User: The target is 2-amino-4-hydroxy-6-hydroxymethyldihydropteridine pyrophosphokinase from Bacteroidales: MNTHHYILLLGSNFLAHKHLSIAIELLQQEFGIHRTSHEMETKAIDMPNDYPFVNKAVCIQTRLEPTELIQKIKEMEKQLGRSDEKTLQGIIPIDIDVILCDKKVLHSDYETKNYVKKLVEEVSV

The starting design is a 91-residue minibinder: RPFTEEDREFLKALAREVREGGEPVTLPPSPSDEGDSPEDLRRRFREIKAAIEAAADEIPEEELIEINQAFNEFLSRYEAQQEAARRLAAQ

The predicted pose of the binder on its target:
Amino acid sequence: MNTHHYILLLGSNFLAHKHLSIAIELLQQEFGIHRTSHEMETKAIDMPNDYPFVNKAVCIQTRLEPTELIQKIKEMEKQLGRSDEKTLQGIIPIDIDVILCDKKVLHSDYETKNYVKKLVEEVSV
Amino acid sequence: RPFTEEDREFLKALAREVREGGEPVTLPPSPSDEGDSPEDLRRRFREIKAAIEAAADEIPEEELIEINQAFNEFLSRYEAQQEAARRLAAQ
């Protein structure tokens, strides 16, 4: 019933500009995107390889509850080529995290990672 | 800019170096390259990376993974060399 505003954080360490662009097109088609942040390159943490990530935040609007949205997001990640095999190799075509729902924090990275806070705040009202 | 045969051969050579070792592969000369300043080289690196991504649908995925990984290792090596050179010059 109620429409929610979500802030999502997109990341990729493999053909990053291509995969971010495709993910944004999918999110635009499915939900509509209200705002986007700039792209920010960060060093990978706790990965087997030292591949840098390119990150971008977006704000979307949907009636989906967080659990339903997360399930849709997992389907999109798989459509873009995410797999356990690639993850074991340290290759992440796309990673999409739900950070905020209607200003409620859903992901601890918002509170613990400076780059996440910066990008999320660029698309916050 | 278009993904060229020269780009592909350079990236394949890098991938072979990663797999098998041997002499470090160097960036081939560019006809339009007037200088080799760090800024000029970094611009050229960004152009190569963008060309790989633009041609990705024309390259088998296994090859894309291999050349992308190899190019990232090349870039990391270049930046480490630049940092070492800066520290030496500051002594």
């Amino acid at each position: 019933m109620n429409t929610h505003h979500y802030i999502l954080l997109l990341g990729s360490n493999f053909l990053a500009h291509k995969h971010l662009s495709i993910a944004i097109e999918l999110l635009q088609q499915e939900f509509g995107i209200h705002r986007t942040s700039h792209e920010m390159e960060t060093k990978a943490i706790d990965m087997p390889n030292d591949y840098p990530f390119v990150n971008k935040a977006v704000c979307i609007q949907t009636r989906l509850e967080p659990t339903e949205l997360i399930q849709k997001i997992k389907e999109m990640e798989k459509q873009l080529g995410r797999s356990d095999e690639k993850t074991l190799q340290g290759i992440i075509p796309i990673d999409i995290d739900v950070i905020l729902c209607d200003k409620k924090v859903l992901h601890s990275d918002y509170e613990t990672k400076n780059y996440v806070k910066k990008l999320v705040e660029e698309v916050s009202v | 800019r278009p993904f060229t045969e020269e780009d592909r051969e350079f990236l394949k050579a890098l991938a072979r170096e990663v797999r098998e070792g041997g002499e470090p592969v160097t960036l081939p000369p560019s006809p339009s390259d007037e200088g080799d300043s760090p800024e000029d080289l970094r611009r050229r690196f960004r152009e190569i990376k963008a060309a790989i991504e633009a041609a990705a649908d024309e390259i088998p995925e296994e090859e894309l993974i291999e050349i992308n990984q190899a190019f990232n290792e090349f870039l990391s090596r270049y930046e480490a060399q630049q940092e070492a050179a800066r520290r030496l010059a500051a002594q």

Where does it sit?

Model: All structures and binding outcomes here are computed, not measured. On binder helix 2, E53 hydrogen-bonds to the backbone of target A16, H17 and K18, and D57 forms a salt bridge with K18. On helix 3, L64, I65 and N68 gather around target F14, E61 pairs with target K86, and Q69 meets target Y51.

User: The first round swaps binder E to Q at position 53, A to L at position 56 and E to M at position 61. Both glutamates make the contacts you describe, while A56 grazes target L15 and K18. Where does this variant stand in predicted binding?

Model: Behind the reference, meaning the best design so far, which only an improvement replaces. No reliable pose emerges. Losing the glutamates may hurt, but the three swaps cannot be separated.

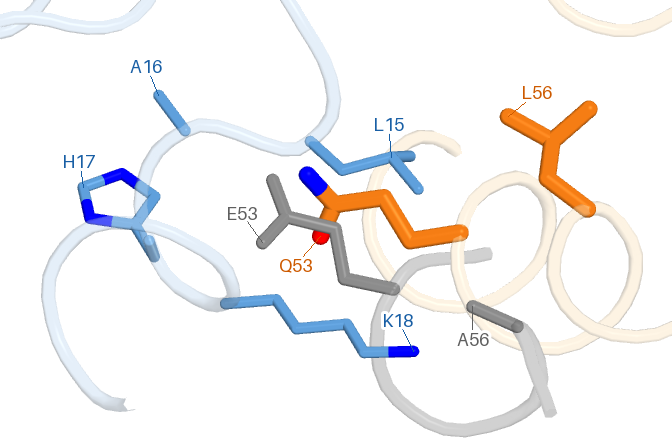
E to Q at position 53 and A to L at position 56, overlaid on the earlier pose by target L15 to K18, with old side chains gray, new ones orange and target residues blue. These views use one predicted model apiece and draw its polar contacts as dashes; the discussion ignores those that don't recur across predictions.

User: Binder N72 brushes target Y51. Would N to M at position 72 make the binder better?

Model: Probably not; it looks unchanged. Methionine rests against Y51, but binder I65 loses contact with target I91, perhaps offsetting that gain.

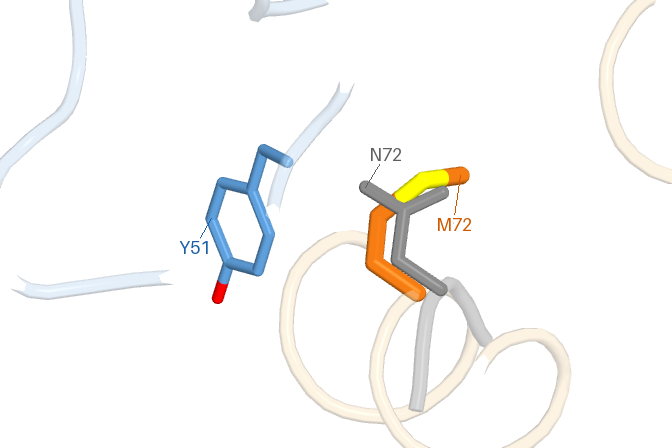
N to M at position 72, beside target Y51.

User: Binder Q69 lies against target Y51 and hydrogen-bonds to it. How would you categorise Q to K at position 69?

Model: Affinity-enhancing, by prediction, so it becomes the reference. Lysine stays against Y51 without the hydrogen bond, which leaves the gain unexplained.

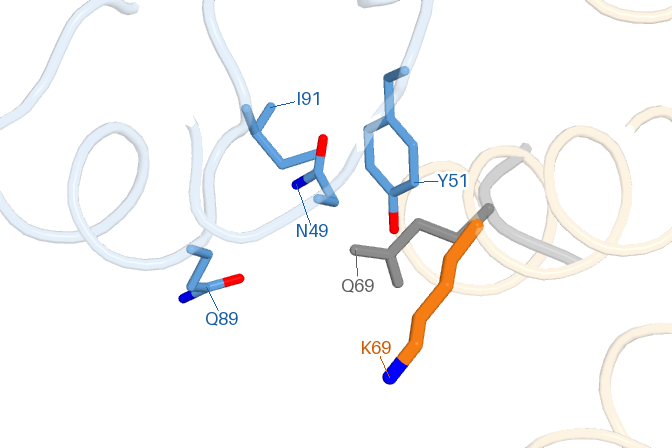
Q to K at position 69, among target N49, Y51, Q89 and I91.

User: Binder K49 forms a salt bridge with target E41. Is predicted binding enhanced by K to M at position 49?

Model: No, it is predicted to diminish. Methionine only skims target L15, probably a poor trade for a charge pair in this design.

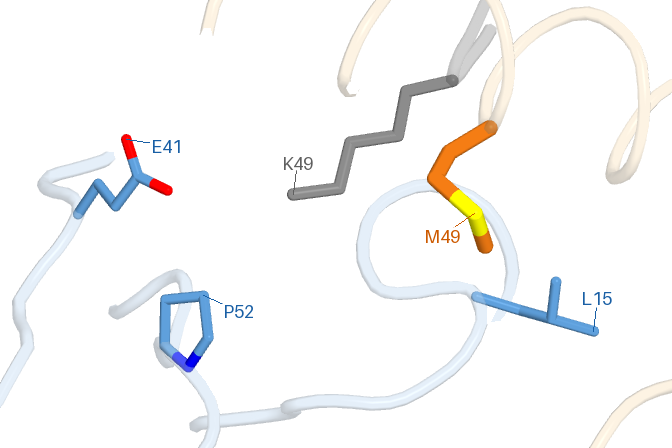
K to M at position 49, with target L15, E41 and P52.

User: Take E to M at position 61, N to Y at position 68 and S to R at position 76. The old residues respectively pair with target K86, lean on F14 and graze D50. Where does this variant rank?

Model: Far behind the reference, with no dependable predicted pose. A lost salt bridge or crowding by tyrosine could contribute, though neither is isolated.

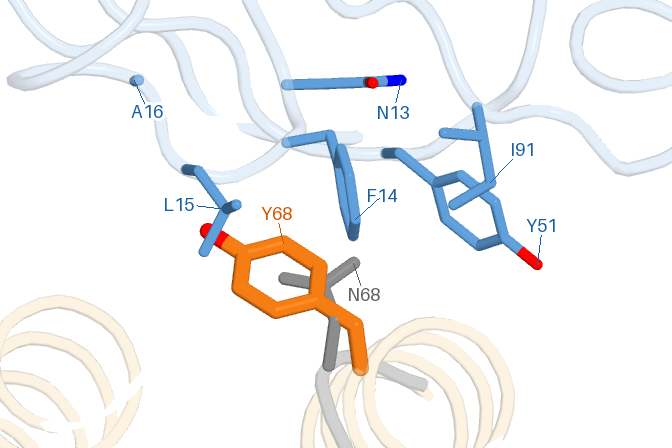
N to Y at position 68, near target N13, F14 and Y51.

User: Binder S32, in a loop, has no lasting target contact. Would S to D at position 32 help?

Model: Probably not; the prediction is about the same. Aspartate finds no partner on the target either.

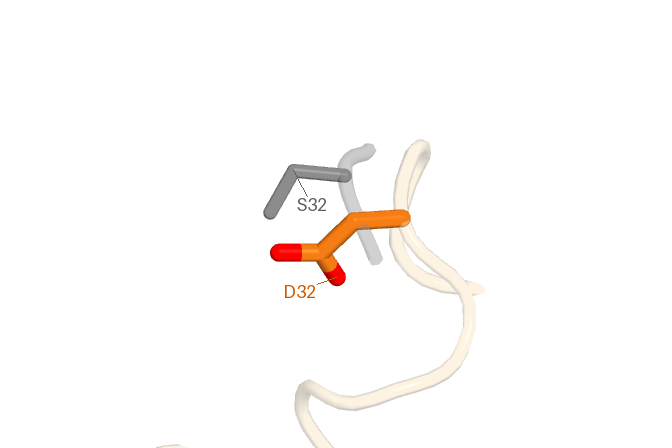
S to D at position 32, with the old binder overlaid on the new pose.

User: How would you categorise P to D at position 24, N to Q at position 68 and F to M at position 71 together? Only N68 steadily touches the target, at F14.

Model: Computed to be affinity-enhancing, and all three carry forward. Q68 touches target F14 and Y51 and hydrogen-bonds to the N13 backbone. Binder E61 also gains contact with F14, while K69 leaves Y51. Glutamine's extra reach plausibly helps, but D24 and M71 could contribute without touching the target.

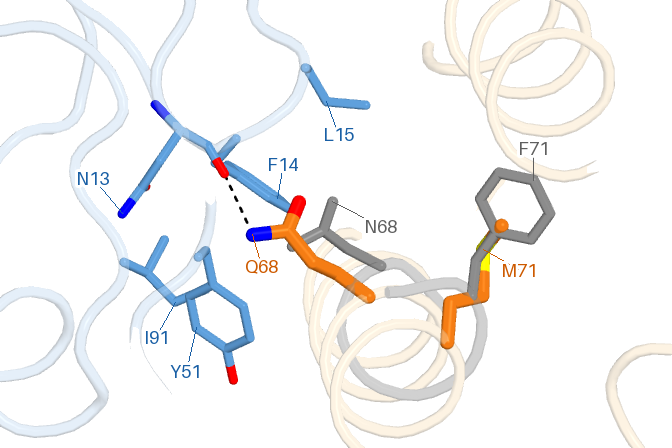
N to Q at position 68 and F to M at position 71, with target N13, F14 and Y51.

User: Binder R19, on helix 1, makes no sustained target contact. Does R to E at position 19 enhance binding?

Model: No, predicted binding is essentially unaltered. Glutamate also stays off the interface, probably why reversing the charge matters little.

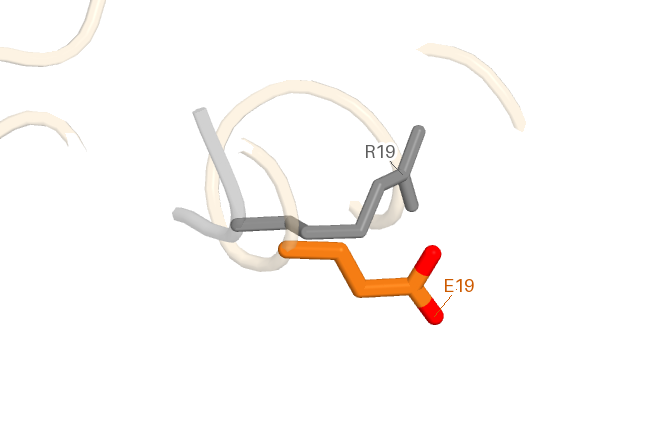
R to E at position 19, with no target residue nearby.

User: Consider E to F at position 61, L to I at position 64 and S to R at position 76. E61 and L64 touch target F14, E61 also pairs with K86, and S76 now lacks a steady partner. How does this compare?

Model: It falls far behind the reference in prediction and cannot be placed reliably. Removing E61 is again a suspect, though the other swaps cloud that inference.

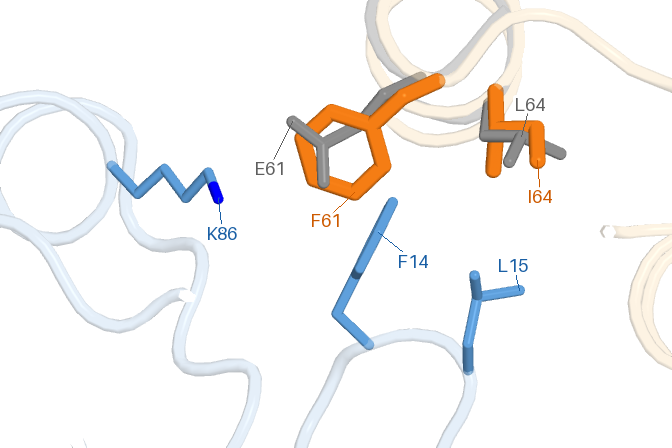
E to F at position 61 and L to I at position 64, by target F14, L15 and K86.

User: Would K to M at position 49, A to V at position 55 and N to M at position 72 improve the binder? Currently K49 and A55 have no stable target contact, and N72 rests on target Y51.

Model: Probably, yes; all three join the reference. Binder M49 meets Y51, M72 spreads across target N49, D50 and Y51, and V55 has no steady contact. Flexible, nonpolar methionines suit an aromatic ring, yet neither helped alone earlier. Context may matter, since K49 now has no salt bridge to lose, but no single swap earns the credit.

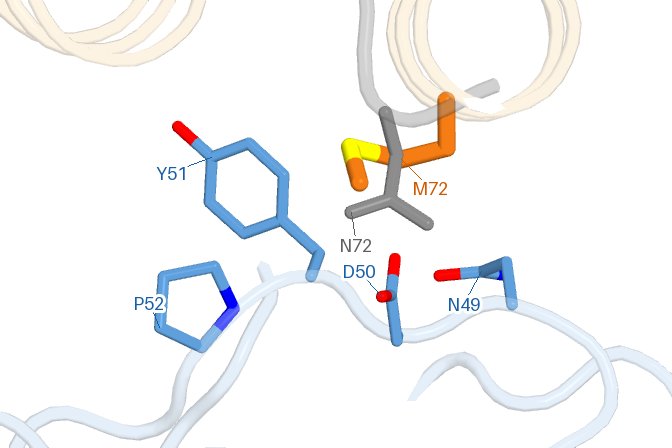
N to M at position 72, with target N49, D50, Y51 and P52.

User: Binder E6, on helix 1, has no regular target partner. Which category fits E to A at position 6?

Model: Affinity-neutral, as modelled. Alanine is likewise uninvolved in the interface.

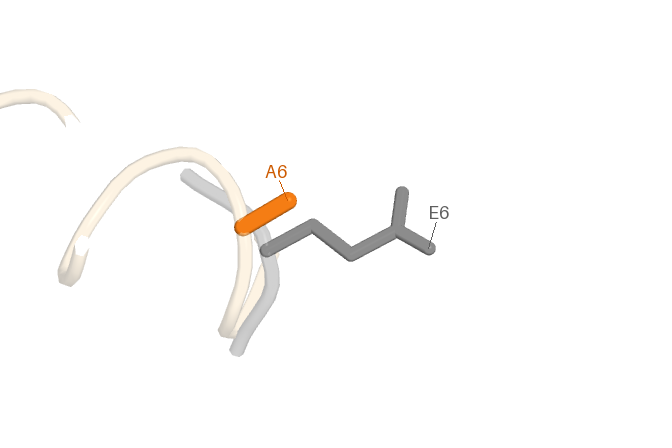
E to A at position 6, with no target residue in range.

User: Binder R42, on helix 2, just reaches target D50. Is binding enhanced by R to L at position 42?

Model: Yes, it is predicted to be, and the swap is kept. Leucine settles against target P52, whose nonpolar ring probably offers more than the marginal contact with D50 did.

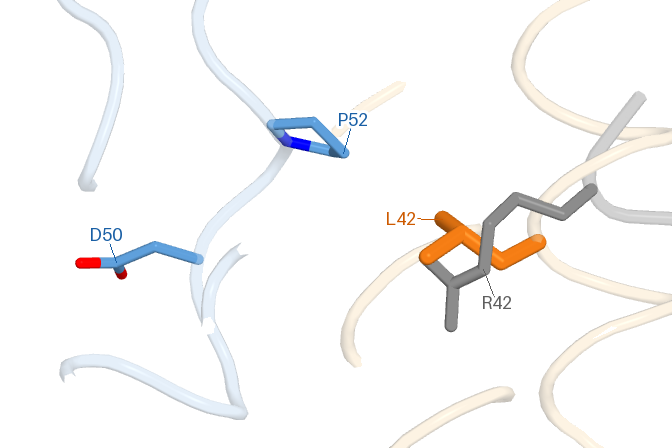
R to L at position 42, beside target D50 and P52.

User: Now take L to I at position 42, E to D at position 61 and I to H at position 65. On the target, L42 touches P52, E61 meets F14 and K86, and I65 contacts F14, K86 and I91. Where does this stand?

Model: Far behind the reference, without a trustworthy predicted pose. Aspartate keeps the charge but may be too short, and histidine may suit the nonpolar patch poorly. Any of the three could be responsible.

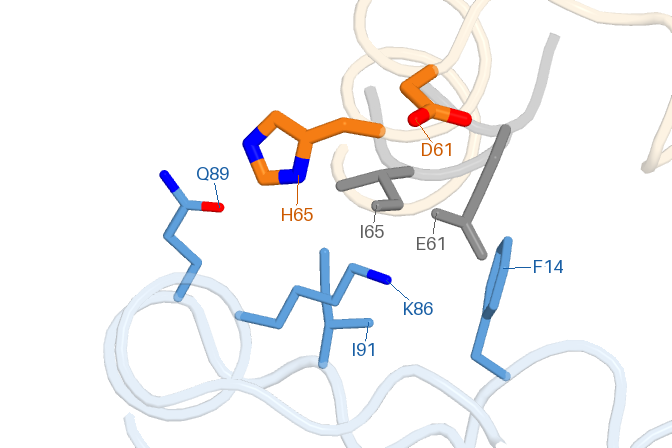
I to H at position 65 and E to D at position 61, near target F14, K86, Q89 and I91.

User: Would E to H at position 61 alone be an improvement? It replaces the side chain touching target F14 and pairing with K86.

Model: Probably not; it looks far worse, and no convincing pose results. This isolates position 61. Every replacement tried there removes the charge or shortens the side chain, suggesting that glutamate's reach to K86 matters.

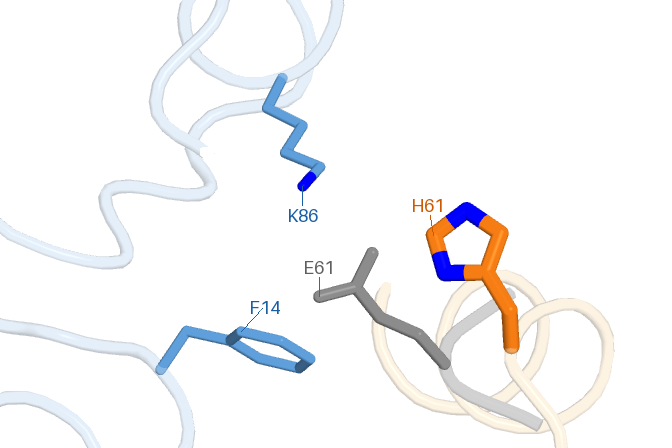
E to H at position 61, overlaid on the earlier pose by target F14 and K86.

User: Binder E66 lightly touches target Q89. How would you classify E to Q at position 66?

Model: Expected to be affinity-neutral. Glutamine keeps the same faint contact, so the charge seems dispensable.

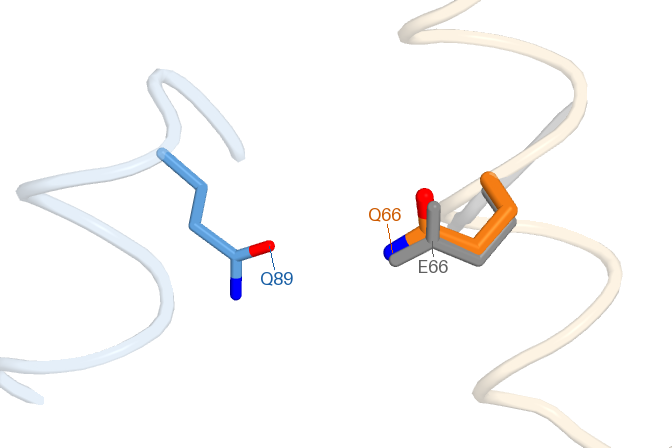
E to Q at position 66, beside target Q89.

User: Binder E53 lies against target L15 and H17 and hydrogen-bonds to the backbone from A16 to K18. Does E to M at position 53 enhance binding?

Model: No, predicted binding is greatly diminished, with no reliable placement. A carboxylate suits exposed backbone NH groups at the start of a helix. Methionine cannot match those bonds, and the earlier glutamine lacks the charge, which may explain why neither variant fares well.

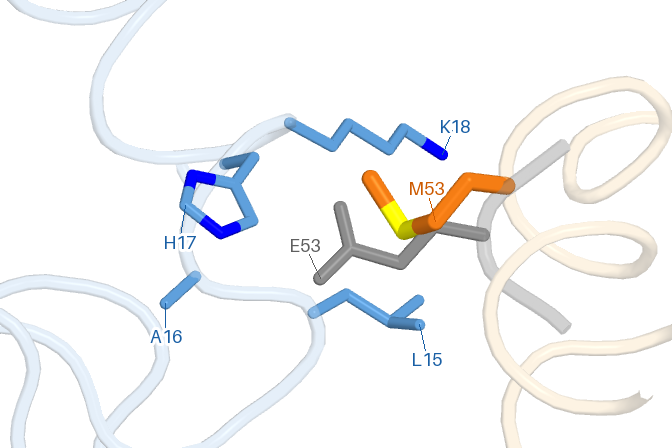
E to M at position 53, with target L15, A16, H17 and K18.

User: Which design is best overall?

Model: The reference that gained L42, predicted to be far better than the start, with a confidently modelled interface: RPFTEEDREFLKALAREVREGGEDVTLPPSPSDEGDSPEDLLRRFREIMAAIEAVADEIPEEELIEIQKAMMEFLSRYEAQQEAARRLAAQ

It carries D24, L42, M49, V55, Q68, K69, M71 and M72.

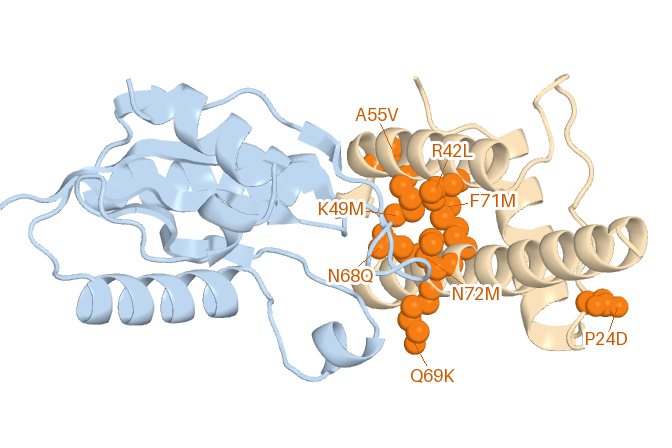
The final complex, with the target pale blue, the binder pale orange and changed side chains as orange spheres.

User: What does this target want from a binder?

Model: The predictions favor glutamate at binder position 53 for the target backbone from A16 to K18, and at 61 for target K86. Binder R46 and D57 add salt bridges to target E41 and K18, though neither is varied.

They also favor nonpolar side chains: L64 and I65 around target F14, M49 and M72 around target Y51, and L42 on target P52. Long polar side chains complete the interface, with Q68 hydrogen-bonding to the target's N13 backbone and K69, in the final design, to target Q89.

They argue against replacing either E53 or E61, and suggest little gain from lone charge changes away from the interface.